The target is a DUF3850 domain-containing protein.

Target sequence: MPKIHDLKILPTYFDDVAKGRKTFELRFDDRGYFEGDLLLLREWENGTYTGRRVVVKVTYILKGFDGLKDGWVILSIKRVKGGLK

Starting minibinder sequence: PESLNTRMDRIMLESLYRLRRDQARAVEQGESVDELRRLGRESYRRFVREMAEAVRNASPAHKASAAEPIDQYRAAVPYLTEVYAEELERRRAQ

Backbone model:
Amino acid sequence: MPKIHDLKILPTYFDDVAKGRKTFELRFDDRGYFEGDLLLLREWENGTYTGRRVVVKVTYILKGFDGLKDGWVILSIKRVKGGLK
Amino acid sequence: PESLNTRMDRIMLESLYRLRRDQARAVEQGESVDELRRLGRESYRRFVREMAEAVRNASPAHKASAAEPIDQYRAAVPYLTEVYAEELERRRAQ
């Protein structure tokens, strides 16, 4: 069952994700991320939400890798595309 | 008082959670893929209605800001529907 995560993202990273250039997120995993989950990435700057947002799906999770600090994961992400049938 | 940005984000989150809950329940109850799609269409129509209500008295620029979340939601619905349709088919194949 996909979870839906509400996450803050800084403007420069927001733009790169929205364009499809940045295809990953580095996050501290409180043991709640799974492949297939949705992330609602809300642009946040100067203590407030700017009103831009993007929905992405988690396509792969790298965790337990020696090069990552304990508890941190890399989430592969892709913008959700499609239309109603 | 809730800002427009916060209200639109709340509508997005609540709509996604409600659709997920309703589609998951439909799978648990052995409903059809057509029912999953119906729930998706109903969720989308409600989302568009709630977004229109949220921006009804806003400036033209702020009204235009609802187009992007409507586009995002239009894409998220079929994604969730297909995830649950695959789960439903998997249960039937057992």

All structures and binding effects described here come from computation rather than measurement.

## Variant 1: position 84

The starting design is the first parent. Its Tyr84, which rests against the target's Met1 from helix 3, is mutated to Phe. The variant is a better predicted binder and becomes the parent. Phe84 reaches both Met1 and Pro2, and a ring without a hydroxyl probably suits these nonpolar residues.

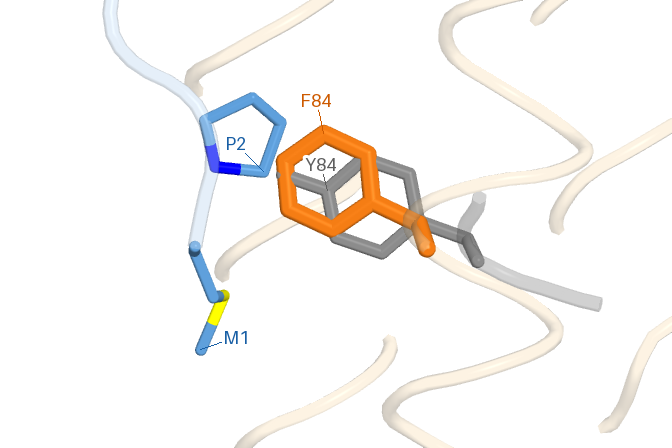
Tyr84 to Phe beside Met1 and Pro2, with the old side chain gray, the new one orange and target residues blue. In every panel, a dashed line is a polar contact in that particular model; some don't hold up in repeat predictions, and the text doesn't count them.

## Variant 2: positions 12 and 83

Met12 to Gln changes a helix 1 residue lying against the target's Leu40 and Arg53, while Val83 to Ala trims one touching its Pro2. The result is a large predicted loss. Gln12 hydrogen-bonds to Arg53 but leaves Leu40, and Ala83 still meets Pro2. Less nonpolar surface at either position could be responsible.

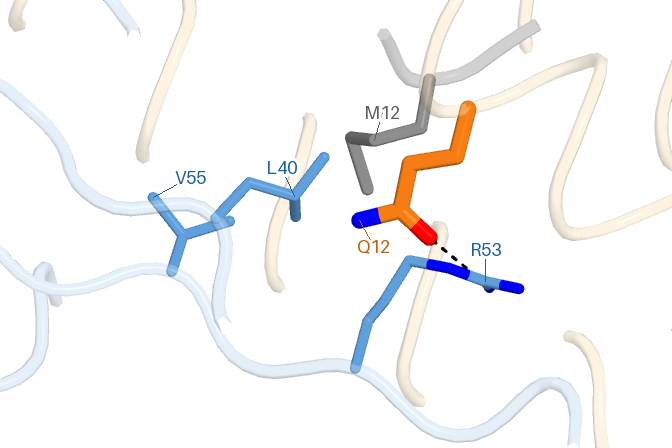
Met12 to Gln, with the target's Leu40, Arg53 and Val55.

## Variant 3: positions 9, 13 and 75

The mutations are Asp9 to Arg, Leu13 to Phe and Ala75 to Val. On the target, Asp9 forms salt bridges with Arg42 and Arg53, Leu13 contacts Asp6 and Leu40, and Ala75 touches Val80 and Lys81. Together they are expected to reduce affinity sharply. No reliable complex emerges. Charge repulsion at position 9 is plausible, as is crowding by the other larger side chains.

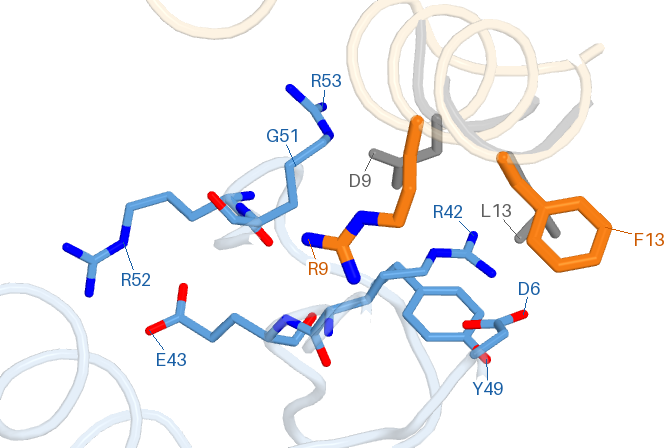
Leu13 to Phe and Asp9 to Arg, overlaid on the parent's pose near the target's Asp6, Arg42 and Arg53.

## Variant 4: positions 13, 24 and 80

Leu13 to Val accompanies Ala24 to Tyr and Leu80 to Gln. Leu13 lies against the target's Asp6 and Leu40, Ala24 grazes its Met1, and Leu80 covers its Pro2 and Leu38. This is a much poorer predicted binder, with no dependable placement on the target. Shortening one leucine and making the other polar may weaken the packing, though Tyr24 could also interfere.

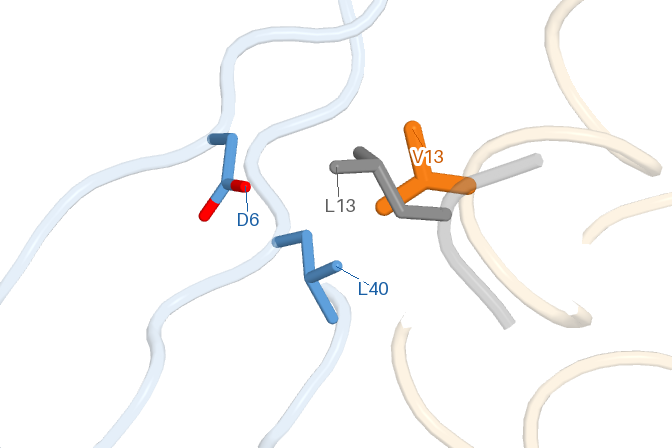
Leu13 to Val, with the target's Asp6 and Leu40.

## Variant 5: positions 68 and 83

Glu68 to Asp shortens a side chain salt-bridged to the target's Arg53, and Val83 to Ile enlarges one on its Pro2. A predicted gain makes this the new parent. Asp68 only brushes Arg53, while Ile83 stays on Pro2. Fuller nonpolar coverage might outweigh the lost bridge, but the contacts do not settle which mutation helps.

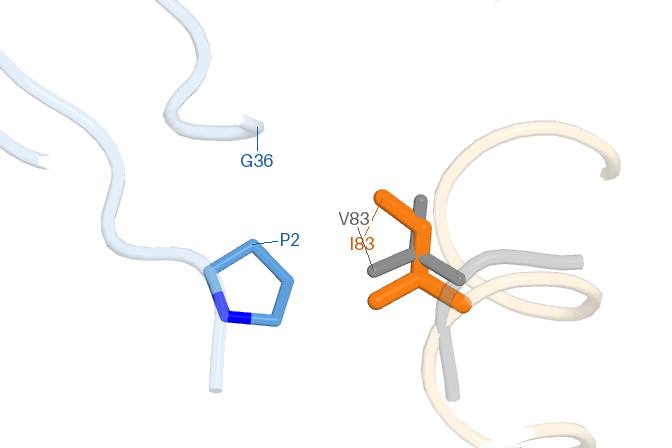
Val83 to Ile, near the target's Pro2 and Gly36.

## Variant 6: position 71

Asp71 to Gly alters a helix 3 residue with no consistent target contact. Predicted affinity falls steeply. Gly71 makes no steady contact either, so the interface offers no explanation. Asp71 may support the binder's own structure in a way that flexible glycine cannot.

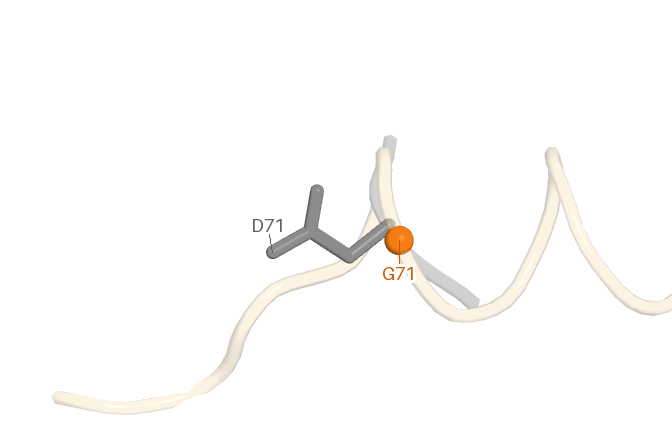
Asp71 to Gly, with no target residue near enough to draw.

## Variant 7: position 75

Ala75 to Gly removes a methyl group that meets the target's Val80 and Lys81. Predicted binding is essentially unchanged, and the parent is kept. Gly75 hardly reaches either residue, suggesting that this contact contributes little.

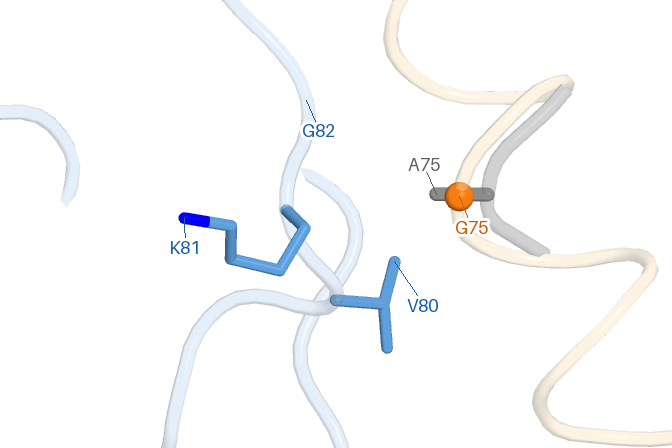
Ala75 to Gly, beside the target's Val80, Lys81 and Gly82.

## Variant 8: positions 72 and 75

Gln72 to Asn is paired with Ala75 to Gly. Gln72 hydrogen-bonds to the target's backbone at Arg53 and Val55 and lies on Val54, while Ala75 touches Val80 and Lys81. The pair is expected to reduce affinity. Asn72 keeps the bond to Val55 but loses the one to Arg53. Since Gly75 alone makes little difference, the shorter reach of Asn is the likelier cause.

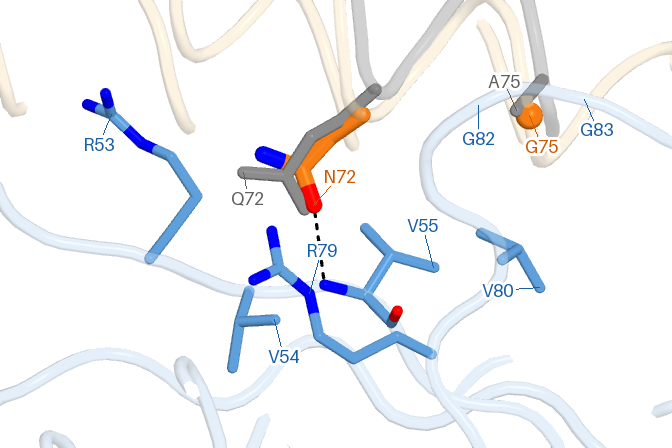
Gln72 to Asn and Ala75 to Gly, along the target's Arg53, Val54, Val55 and Val80.

## Variant 9: positions 75 and 84

Ala75 to Val adds bulk beside the target's Val80 and Lys81, and Phe84 to Pro replaces the ring on its Met1 and Pro2. The predicted loss is severe, and the binding arrangement becomes uncertain. Proline removes the aromatic surface and may distort helix 3, although crowding by Val75 cannot be excluded.

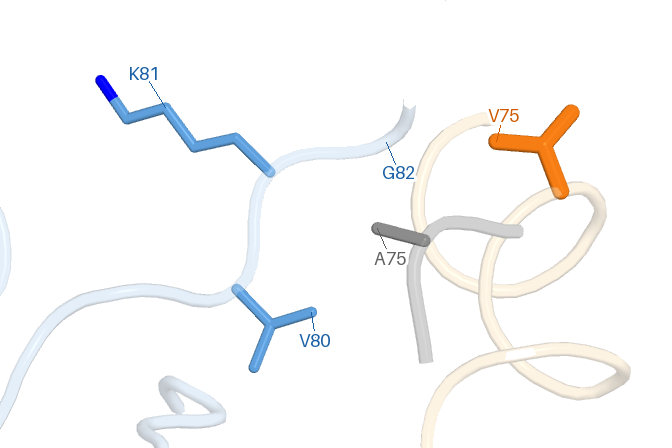
Ala75 to Val, overlaid on the parent's pose near the target's Val80, Lys81 and Gly82.

## Variant 10: positions 20 and 69

Here the mutations are Arg20 to Trp and Pro69 to Glu. Arg20 hydrogen-bonds to the target's Pro2 backbone and leans on Ile4, while Pro69 rests on its Arg53. The variant is a far poorer predicted binder. No convincing complex forms. Rigid Trp may fit badly where flexible Arg reaches the backbone, or replacing Pro69 may reshape helix 3.

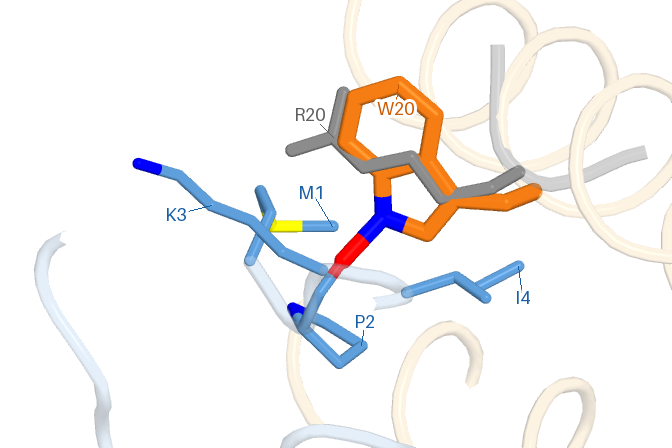
Arg20 to Trp, beside target residues Met1 through Ile4.

## Variant 11: positions 17, 20 and 79

Tyr17 to Ile and Arg20 to Met change residues on the target's Ile4, with Arg20 also bonded to its Pro2 backbone. Tyr79 to Glu replaces a ring that contacts the target's Leu38, Lys57 and Val80 and hydrogen-bonds to its Gly36 backbone. A large predicted loss follows, with no trustworthy pose. Placing a charge against Leu38 and Val80 is probably costly, but the other mutations may share the blame.

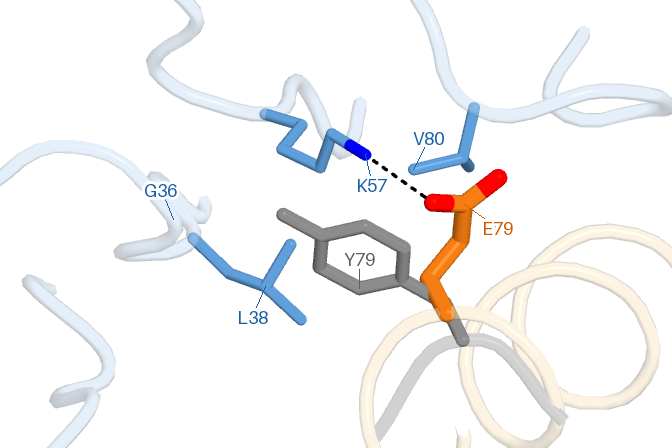
Tyr79 to Glu, among the target's Gly36, Leu38, Lys57 and Val80.

## Variant 12: positions 13 and 20

Leu13 to Trp and Arg20 to Trp introduce large rings along helix 1. Leu13 meets the target's Asp6 and Leu40, and Arg20 its Pro2 and Ile4. These mutations are expected to reduce affinity greatly. The binder's position is unresolved, perhaps because the rings keep the helix from lying close to the target.

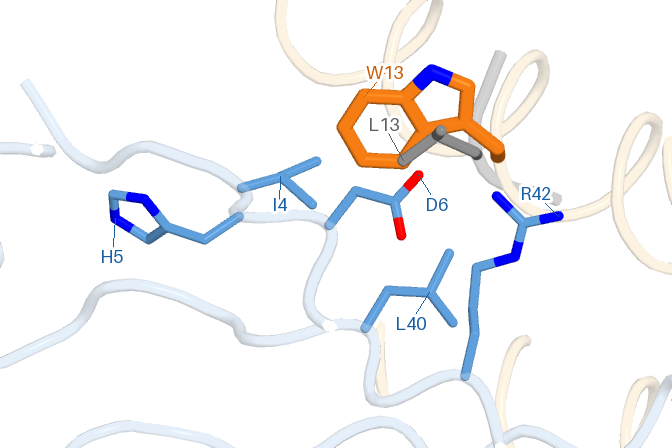
Leu13 to Trp, near the target's Ile4, Asp6, Leu40 and Arg42.

## Variant 13: positions 5, 9 and 24

This variant combines Asn5 to Gln, Asp9 to Gly and Ala24 to Met. Asn5 touches the target's Gly51, Asp9 pairs with its Arg42 and Arg53, and Ala24 contacts its Met1. It is a poorer predicted binder. Gln5 adds contact with Thr50 and Met24 stays on Met1, but Gly9 cannot form salt bridges, which likely accounts for the decline.

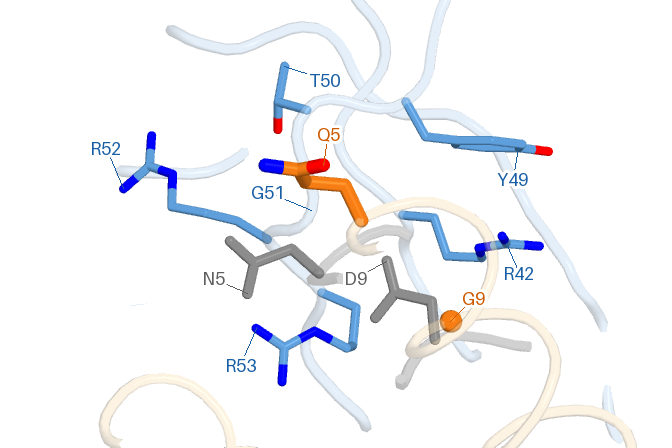
Asn5 to Gln and Asp9 to Gly, near the target's Arg42, Thr50, Gly51 and Arg53.

## Variant 14: position 76

Ala76, in only glancing contact with the target's Val80, is mutated to Pro. The change brings a major predicted loss. Pro76 meets Val55, but the binder's Phe84 loses the target's Pro2. Proline lacks a backbone hydrogen-bond donor and may bend helix 3, disturbing contacts farther along.

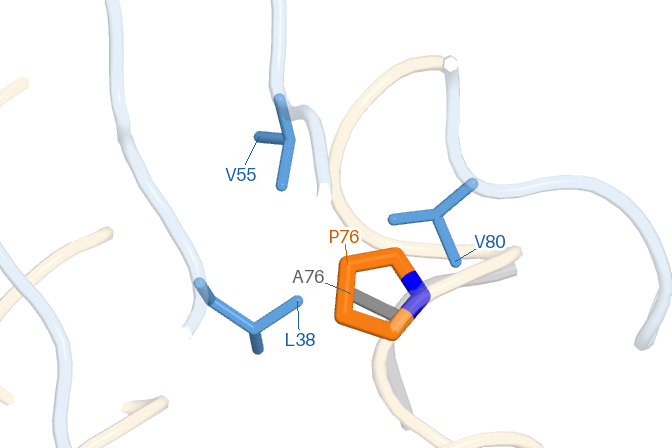
Ala76 to Pro, with the target's Leu38, Val55 and Val80.

## Variant 15: positions 6, 17 and 72

The mutations are Thr6 to Asp, Tyr17 to Arg and Gln72 to Met. Thr6 has no steady partner, Tyr17 rests on the target's Ile4, and Gln72 lies on its Val54, bonded to the Arg53 and Val55 backbone. The combination is expected to enhance affinity and becomes the parent.

The binder's new Asp6 forms a salt bridge with the target's Arg42. Arg17 keeps the Ile4 contact and hydrogen-bonds to its backbone, while Met72 trades hydrogen bonds for packing along Arg53, Val54 and Val55. Any of these could offset the contacts that the binder's Met12 and Leu13 lose with the target's Leu40.

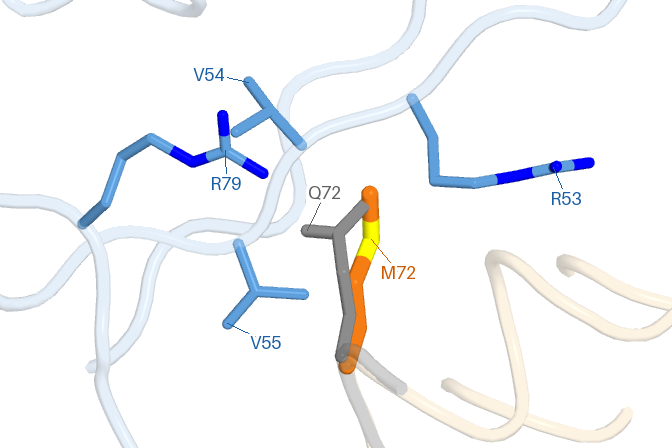
Gln72 to Met, with the target's Arg53, Val54, Val55 and Arg79.

## Variant 16: position 72

Met72 to Asn shortens the side chain spanning the target's Arg53 to Val55. The outcome is a predicted loss, so Met stays. Asn72 touches Val55 and hydrogen-bonds to its backbone but misses Arg53 and Val54. As in variant 8, Asn seems too short for this strand.

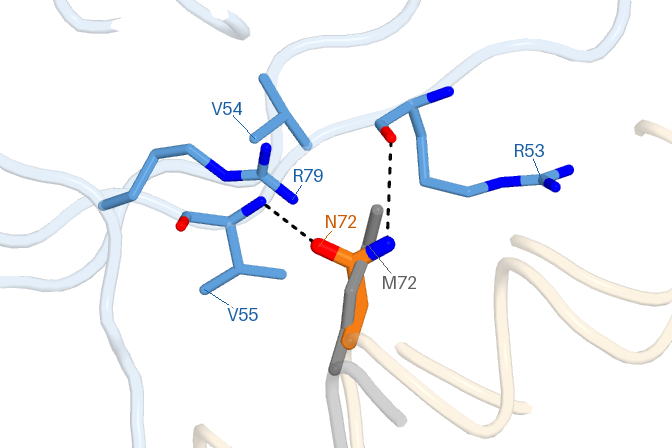
Met72 to Asn, with the target's Arg53, Val54, Val55 and Arg79.

## What the predictions favor

Variant 15 is the best overall and a far better predicted binder than the starting design. It carries Thr6 to Asp, Tyr17 to Arg, Glu68 to Asp, Gln72 to Met, Val83 to Ile and Tyr84 to Phe.

Final sequence: PESLNDRMDRIMLESLRRLRRDQARAVEQGESVDELRRLGRESYRRFVREMAEAVRNASPAHKASAADPIDMYRAAVPYLTEIFAEELERRRAQ

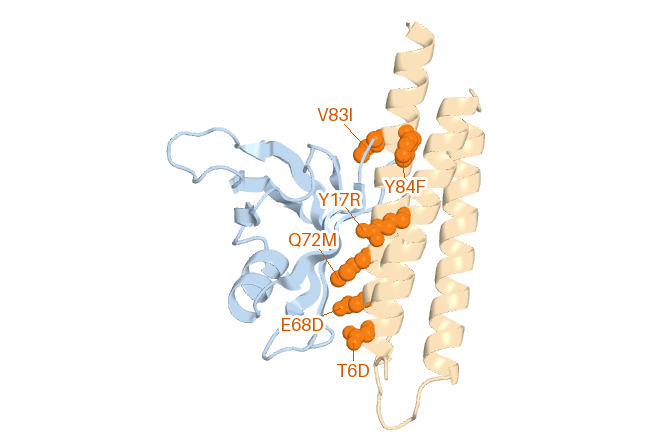
The final complex, with the target pale blue, the binder pale orange and the mutated side chains as orange spheres.

On binder helix 1, the predictions favor acids at positions 6 and 9, facing the target's Arg42 and, for position 9, Arg53. They also favor Leu13 and long, flexible arginines at 17 and 20 around the target's Ile4. These preferences all rest on combined mutations, so individual contributions are uncertain.

On helix 3, they favor a long side chain such as Met72 along the target's Arg53 to Val55, Tyr79 against its Leu38 and Val80, and nonpolar Leu80, Ile83 and Phe84 around its Pro2. Among these, only positions 72 and 84 are tested alone. Position 75 accepts either Ala or Gly.

The clearest things to avoid are Pro76, Gly71 and Asn72. Losing the acid at position 9, putting large rings at 13 or 20, or placing polar aliphatic side chains at 79 or 80 also accompanies weaker predicted binding.